The target is a bacterial DUF2493 domain-containing protein: MPARVIVAGSRSFNDGAHLAWSLDRLLARLDQETIILSGGARGADTLGERYAVDRGLSLMREPADWDRYGRAAGMIRNQHMSFLASHLVAFWDGTSPGTRAMIEIARNDRLQVRVVPT

The starting antibody Fv, numbered sequentially along each chain: VH: EVQLVESGPALVKPTQTLTLTCSFSGFPSHTGIRMRSWIRQPPGKALEWLALIDAGIGKQYITYSSSLKTRLTISKDTSKSQVVLTMTNMDPVDTATYYCARGVLIVSDGTAFNALWGRGTLVTVSS VL: QPVLTQPPSASGTPGQRVTISCSGSSSYIGRHSVSWYQQVPGTAPKLLIYGNDFRPSGVPDRFSGSKSATSASLAISGLQSEDEADYYCAAADESNPNTQVFGGGTKLTVL

Predicted complex (target, then binder):
């Protein structure tokens, strides 16, 4: 079974080299085919997609449906990604509340979680 | 460094079979041989997709251009990090630059795109 | 077979914004992801846009993509002389999503 890995973090995260270095190391340890899950947001989500494209990994894109769910769309999308996934790699500064919420959802769903300090 | 390099004959006579090899290196160990496409471009003309192989760990999927599928065979050799395209019964209209590309699959909508392209190899079909 | 239609040529002057369209059968474009490729003469194609509007690493943000129900568009803002190239859209064949169909290409001239 392929590993399904959420890459998440703040919308302001812009260090693509740091993300790529971290993911290369973390994903190599899985010894599995990997699918990257992206919520489609700016920042870490976008950099995670670029990483997948650069490395030839399959993508699963789960954008929030703001038109249908309004303010709840981001949370609903994150819950759905957590349901589909096996792992979370979060690039987190320790303060972003959206990233904290994603980490909490993933831990509640028993995903394997790695937090990369930024 | 990730690289795709096409190789094969520069000149083929009509009716002969063309064999092209796409060699690739530098892909991360946590991926298998992933999606590879062959695309051709006759001189001065548009790109034409030929074939795709998606060969992750465990499963292989192959698709051909509907108009050319009776002439095409695509296969992989993971031990040599190669994908091979064979095209039978070559004709002067098949003169083109042939490209190998690495694809990425968007699983959520079932579509693919060509993320990395080789430099191409010109194949001329002439008597 | 679905056909992706692009204008055969487009032009602009440095600094301008240029758009290149890609249209197919009526609702087909609206249901499928579109990718865009740049081909500088004498070179291999290069990915510019995937998933309708996403830029891969190394593509400047002056390149953008969009899609409506009936067409897709590539926009180039702040046009530069090195943008002179051929541009191709691509999407899956409606009958088999694991295939690809390319548009006929658009030759962009920078005046």
């Amino acid at each position: 079974m392929p590993a399904r890995v959420i890459v998440a973090g703040s919308r302001s995260f812009n260090d693509g080299a740091h993300l790529a270095w971290s993911l290369d190391r973390l994903l190599a340890r899985l010894d599995q085919e990997t699918i990257i899950l992206s919520g489609g947001a700016r920042g870490a989500d976008t950099l995670g997609e670029r990483y997948a494209v650069d490395r030839g990994l399959s993508l699963m894109r789960e954008p929030a449906d703001w038109d249908r769910y309004g303010r709840a769309a981001g949370m609903i999308r994150n819950q759905h990604m957590s349901f589909l996934a096996s792992h979370l790699v979060a690039f987190w500064d320790g303060t972003s509340p959206g990233t904290r919420a994603m980490i909490e959802i993933a831990r509640n769903d028993r995903l394997q979680v790695r937090v990369v300090p930024t | 460094e990730v690289q795709l390099v096409e190789s094969g004959p520069a000149l083929v006579k009509p009716t002969q079979t063309l064999t092209l090899t796409c060699s690739f290196s530098g892909f991360p160990s946590h991926t298998g041989i992933r999606m590879r496409s062959w695309i051709r471009q006759p001189p001065g003309k548009a790109l034409e997709w030929l074939a795709l192989i998606d060969a992750g760990i465990g499963k292989q999927y192959i698709t051909y251009s509907s108009s050319l599928k009776t002439r095409l065979t695509i296969s992989k050799d993971t031990s040599k990090s190669q994908v091979v395209l064979t095209m039978t019964n070559m004709d002067p209209v098949d003169t083109a630059t042939y490209y190998c590309a690495r694809g990425v699959l968007i699983v959520s909508d079932g579509t693919a795109f060509n993320a990395l392209w080789g430099r191409g190899t010109l194949v001329t079909v002439s008597s | 077979q679905p056909v992706l239609t692009q204008p055969p040529s487009a032009s602009g002057t440095p600094g301008q914004r240029v758009t290149i369209s890609c249209s197919g059968s009526s609702s087909y474009i609206g249901r499928h992801s579109v990718s865009w490729y740049q081909q500088v003469p004498g070179t291999a194609p290069k990915l510019l846009i995937y998933g309708n509007d996403f830029r891969p690493s190394g593509v400047p943000d002056r390149f953008s993509g969009s899609k409506s129900a009936t067409s897709a568009s590539l926009a180039i803002s702040g046009l530069q002389s090195e943008d002179e190239a051929d541009y191709y859209c691509a999407a899956a064949d409606e009958s088999n999503p694991n295939t690809q169909v390319f548009g006929g290409g658009t030759k962009l001239t920078v005046l």

All structures and binding effects described here are inferred by computation, and none has been measured.

The mutant VH S108F + VL R55D has far lower predicted affinity than its parent, the starting design. In the parent, Ser108 in CDR-H3 lies against target Met60 and hydrogen-bonds to the Arg61 backbone, while the backbone of CDR-L2 Arg55 bonds to target Arg50. Aspartate should relieve repulsion from Arg50, but the mutant has no reliable binding pose, so neither change can be judged alone.

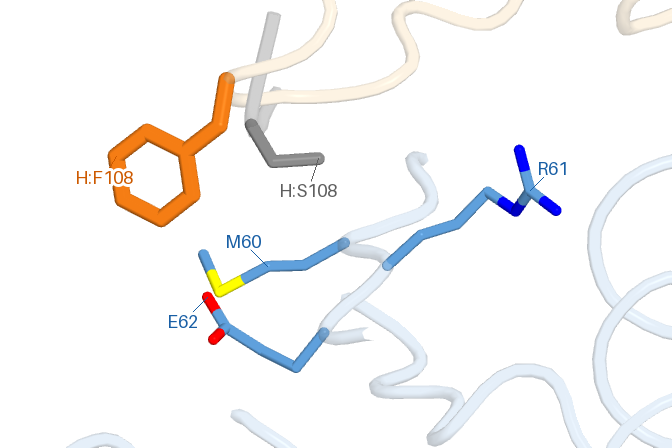
VH S108F near target Met60, Arg61 and Glu62, with the old side chain gray, the new one orange and the target blue. These views use one predicted model apiece and draw its polar contacts as dashes; the text counts only contacts that most of the models share.

With VH S108E + VL S57D, predicted affinity falls. Glu108 keeps the serine's contacts and adds a salt bridge to target Arg61. In CDR-L2, however, Asp57 gives up the hydrogen bond from Ser57 to target Asp54. Placing one carboxylate near another may cost more than the bridge earns.

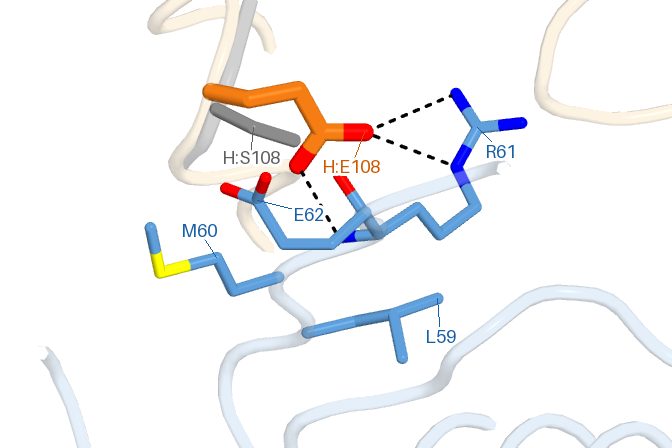
VH S108E beside target Leu59 to Glu62.

VH I106H + VL G51A + VL F54Q lowers predicted affinity. His106 and Gln54 still rest on target Arg61, but Gln54 lacks the phenylalanine's contact with target Glu49, and Ala51 loses a marginal touch on Arg61. The backbone bond from VH Ile57 to target Glu33 also disappears, so the interface seems to thin without compensation.

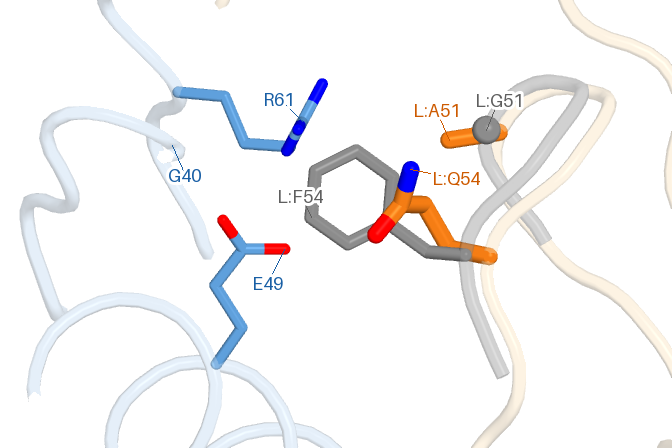
VL F54Q and G51A with target Gly40, Glu49 and Arg61.

For VH A115R + VL R55L, predicted affinity drops. Where Ala115 in CDR-H3 only grazes target Val53, arginine presses against it and forms a salt bridge with target Asp54. VH Val104 also reaches Val53, and Leu55 keeps the backbone bond to target Arg50. These apparently favorable contacts do not explain the loss.

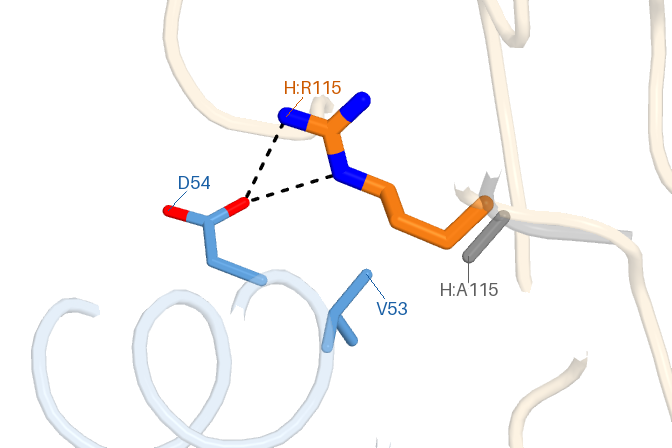
VH A115R beside target Val53 and Asp54.

Predicted affinity falls sharply with VH I106Y + VL Y50L, and no dependable pose emerges. The parent's Ile106 contacts target Arg61, while framework Tyr50 hydrogen-bonds to target Glu49 and covers Val53. Leucine cannot supply that hydrogen bond, though the bulkier Tyr106 may share the blame.

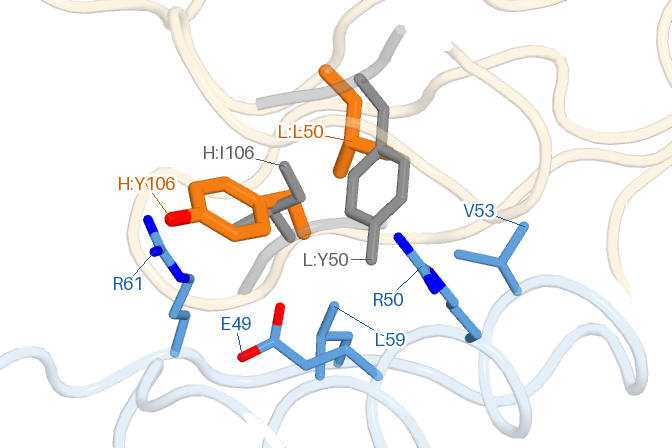
VL Y50L and VH I106Y with target Glu49, Arg50, Val53, Leu59 and Arg61.

VH V104I + V107P brings a steep fall in predicted affinity, leaving the binding mode uncertain. In the parent's CDR-H3, Val104 sits against target Gly56, and Val107 touches Met60 while pairing backbone to backbone with Leu59. Proline has no amide hydrogen and could disrupt this strand-like pairing, although its effect is not isolated.

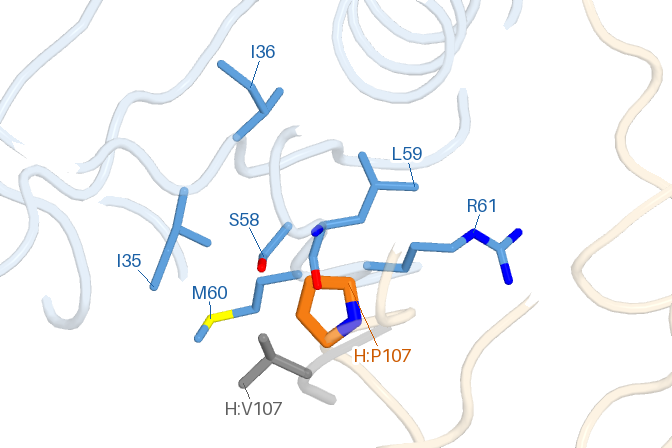
VH V107P, overlaid on the parent's pose, near target Ile35, Ile36 and Ser58 to Arg61.

With VH P28Q + H30L + S108R, predicted affinity is much lower. CDR-H1 largely lets go: Gln28 loses the proline's contact with target Arg55, Leu30 leaves target Leu27, Ala28 and Leu57 to brush Gln32, and VH Thr31 leaves Leu57. Arg108 trades the serine's hold on target Met60 and Arg61 for a salt bridge to Glu62, which appears insufficient to offset the losses.

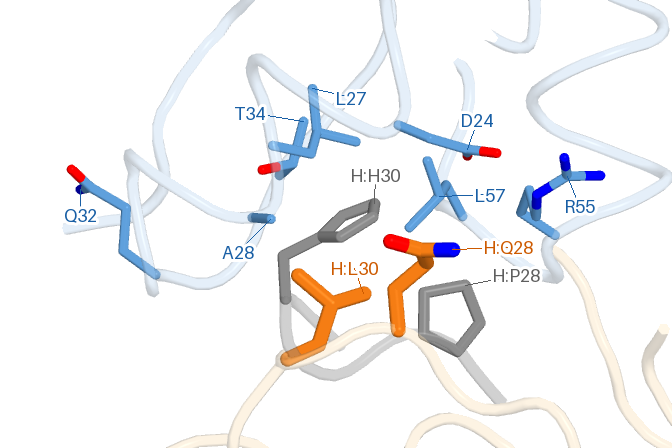
VH H30L and P28Q near target Leu27, Ala28, Gln32, Arg55 and Leu57.

VH R34H + VH S108W + VL Y50R greatly reduces predicted affinity and cannot be placed reliably on the target. The parent's CDR-H1 Arg34 forms a salt bridge with target Glu33 and a hydrogen bond with Ser58, which the shorter, mostly neutral histidine is unlikely to reproduce. Ser108 and Tyr50 are replaced too, so several anchors are disturbed together.

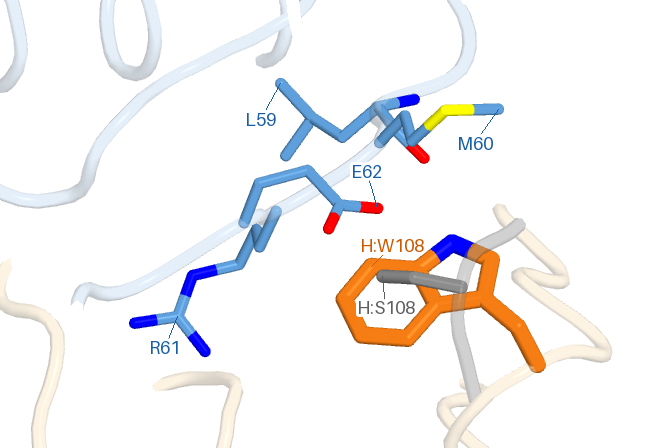
VH S108W, overlaid on the parent's pose, beside target Leu59 to Glu62.

VH I33Y raises predicted affinity and becomes the parent. Neither side chain at this CDR-H1 position steadily touches the target, so the effect is probably indirect, perhaps through loop shape. VH His30 shifts from target Leu27 and Ala28 to Gln32, and VH Thr31 leaves target Leu57. Meanwhile VH Val2 reaches target Arg55, and VH Arg102 gains a hydrogen bond to the target's Gly56 backbone.

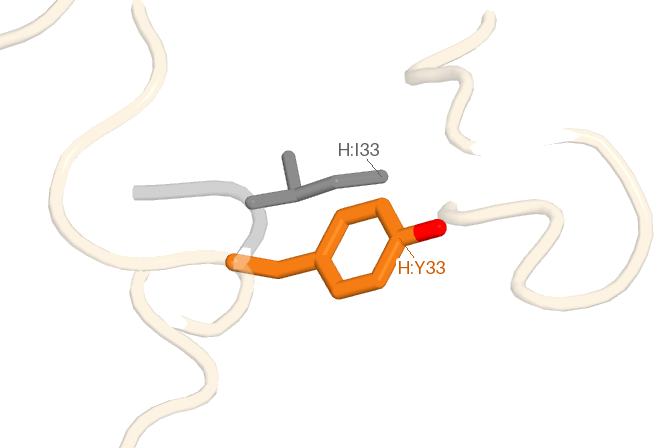
VH I33Y, with no target residue near enough to draw.

Predicted affinity drops steeply for VH G56S + VH A115D + VL R55H, which has no trustworthy pose. In the parent, CDR-H2 Gly56 and Ala115 lightly touch target Glu33 and Val53, respectively, and VL Arg55 bonds through its backbone to target Arg50. Asp115 might be repelled by nearby target Asp54, but the cause is unresolved.

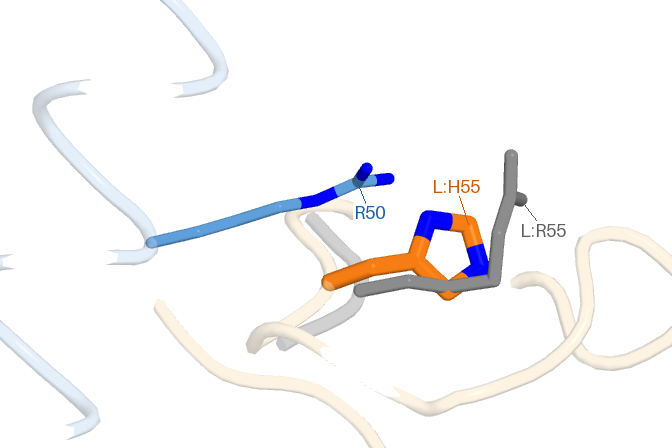
VL R55H, overlaid on the parent's pose, beside target Arg50.

VH V107I + VH S108W + VL S57D sends predicted affinity far below the parent's, again without a credible pose. Larger side chains may disturb the backbone bonds that Val107 and Ser108 make with target Leu59 and Arg61. Asp57 also repeats the possible charge conflict with target Asp54.

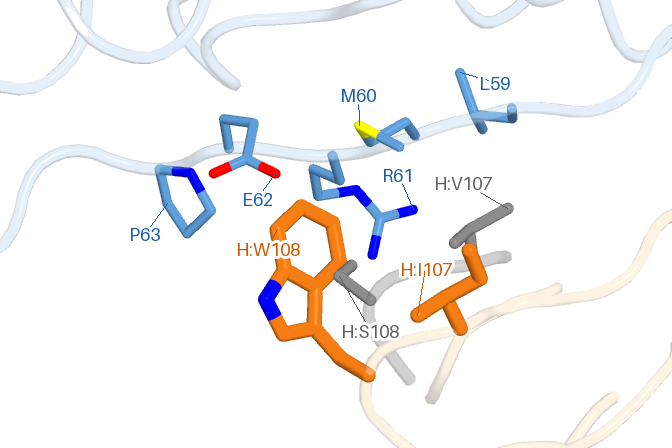
VH V107I and S108W, overlaid on the parent's pose, along target Leu59 to Pro63.

With VL F54Y + S57R, predicted affinity declines. Tyr54 adds a hydrogen bond to its contact with target Arg61, and Arg57 replaces the serine's hydrogen bond to target Asp54 with a salt bridge. VH Pro28 loses target Arg55, but the contacts offer no clear explanation. Complementary charge evidently does not guarantee a gain.

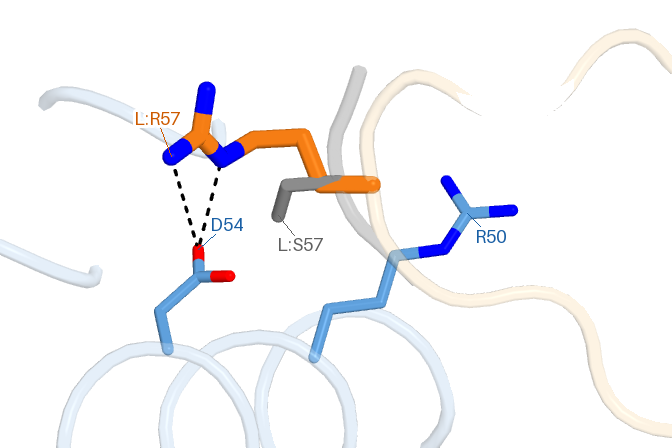
VL S57R beside target Arg50 and Asp54.

VH L105V + VH I106V + VL Y50K causes a large fall in predicted affinity, and the pose becomes unreliable. The valines shorten the CDR-H3 residues that meet target Leu59 and Arg61. Lysine could pair with target Glu49 but lacks the ring that covers Val53, a possible weakness shared with the leucine and arginine tried there.

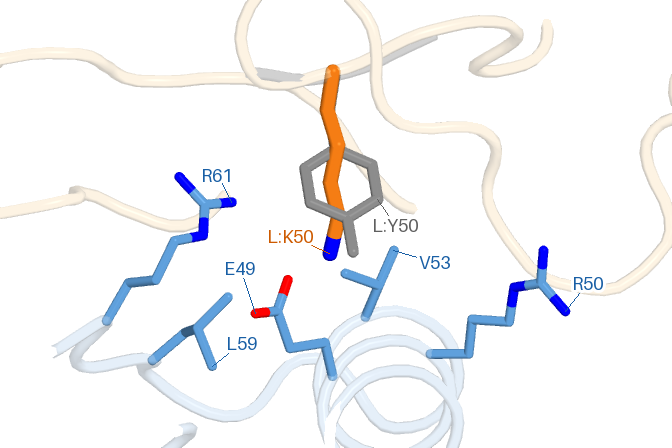
VL Y50K, overlaid on the parent's pose, near target Glu49, Arg50, Val53, Leu59 and Arg61.

Predicted affinity rises with VH S29K + I57D, and both changes carry forward. Ser29 in CDR-H1 rests on target Asp31, whereas lysine only skims Ala28 and Leu30 to Gln32. In CDR-H2, Asp57 exchanges the isoleucine's faint contact with target Glu33 for a hydrogen bond to the Met1 backbone. That bond or a looser attraction between Lys29 and Asp31 may help, but the two cannot be separated.

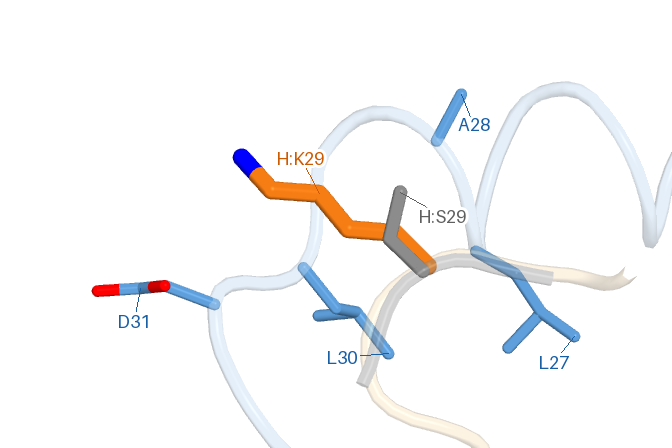
VH S29K near target Leu27, Ala28, Leu30 and Asp31.

For VH R34S + VL F54M, predicted affinity falls a long way. Met54 still lies against target Arg61, but Ser34 makes no lasting contact, forfeiting the salt bridge to target Glu33. That loss is a plausible cause, though contacts also shift elsewhere in CDR-H1 and CDR-H3.

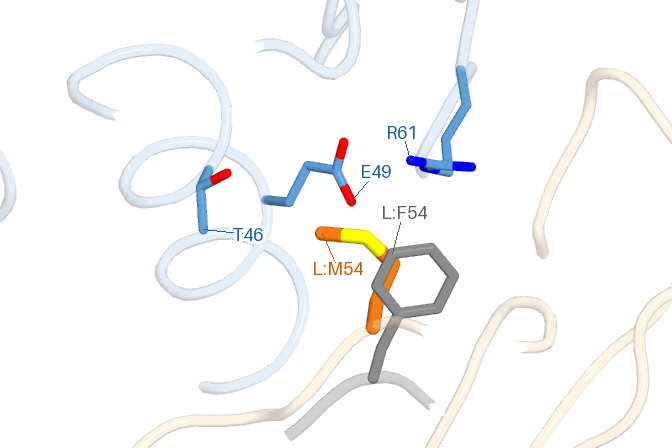
VL F54M with target Thr46, Glu49 and Arg61.

VH H30K + D57F leaves predicted affinity about the same, and the parent stays. Lys30 forms a salt bridge with target Asp31 in place of the histidine's hydrogen bond. Phe57 loses the bond to target Met1 but takes over contact with Gln32 and Glu33 from His30. The exchanges may simply balance.

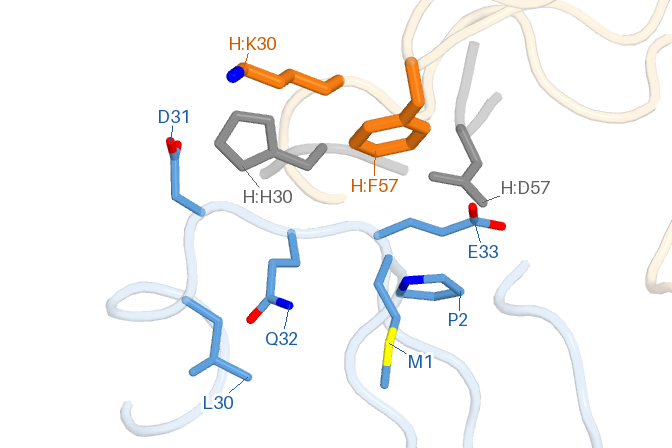
VH D57F and H30K near target Met1, Pro2 and Leu30 to Glu33.

With VH P28K + VH L105H + VL F54R, predicted affinity rises, and this mutant becomes the parent. Lys28 drops the proline's contacts with target Arg55 and Leu57, while His105 preserves the backbone pairing with target Leu59. Arg54 still lies against target Arg61, despite their like charges, and adds a hydrogen bond to Thr46 and a salt bridge to Glu49. Glutamine, tyrosine and methionine form no such bridge, making it a plausible source of the gain, although no mutant isolates it.

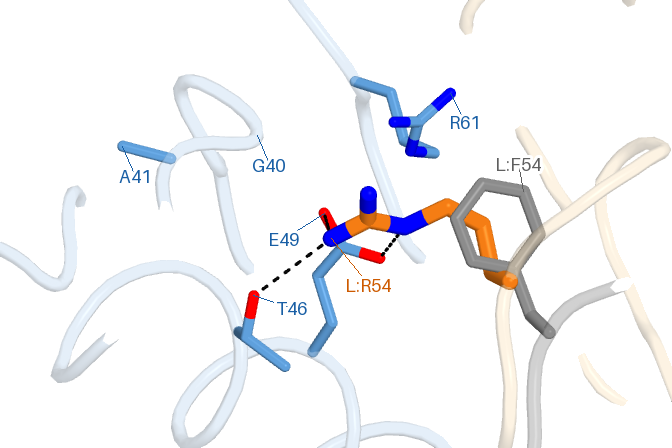
VL F54R with target Gly40, Ala41, Thr46, Glu49 and Arg61.

The best design overall is VH P28K + S29K + I33Y + I57D + L105H with VL F54R. Its interface is modelled with confidence, and its predicted affinity is far above that of the starting design.

Its sequence is: VH: EVQLVESGPALVKPTQTLTLTCSFSGFKKHTGYRMRSWIRQPPGKALEWLALIDAGDGKQYITYSSSLKTRLTISKDTSKSQVVLTMTNMDPVDTATYYCARGVHIVSDGTAFNALWGRGTLVTVSS VL: QPVLTQPPSASGTPGQRVTISCSGSSSYIGRHSVSWYQQVPGTAPKLLIYGNDRRPSGVPDRFSGSKSATSASLAISGLQSEDEADYYCAAADESNPNTQVFGGGTKLTVL

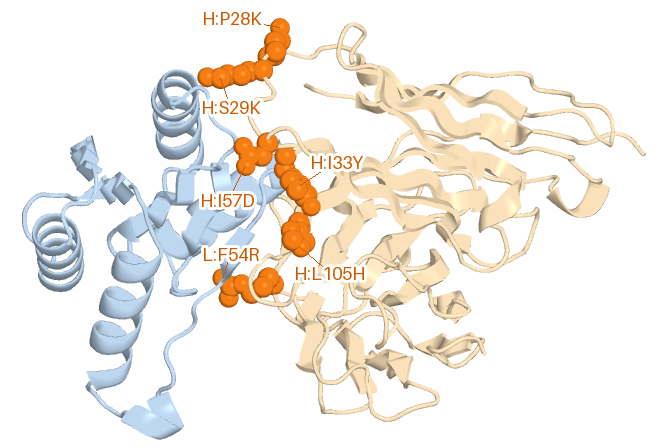
The final complex, with the target pale blue, the binder pale orange and the changed side chains as orange spheres.

The predictions favor a binder that grips the target's Leu59 to Arg61 strand and the neighboring helix face. On the strand, VH His105 and Val107 pair with the Leu59 backbone, and the small, polar VH Ser108 bonds to the Arg61 backbone. Position 105 can be leucine or histidine, while proline at 107 and bulk at 108 look risky.

On the helix, target Val53 suits the nonpolar surfaces of VH Val104, VH Phe113 and VL Tyr50. Target Glu49 suits the hydroxyl of VL Tyr50 and a long, positive side chain at VL 54. Target Asp54 takes hydrogen bonds from VL Ser57 and, through its backbone, VH Arg102. Toward target Glu33, the predictions favor aromatic Tyr33 in VH, apparently acting indirectly, and leave more freedom at VH 30 and 57.

They argue against acidic residues near target Asp54, and against adding salt bridges without regard to the rest of the interface. Predicted affinity falls in every mutant that replaces VH Arg34 or Ser108, or VL Tyr50, Arg55 or Ser57. Each carries other changes too, so keeping these residues is prudent, though none is shown to be essential.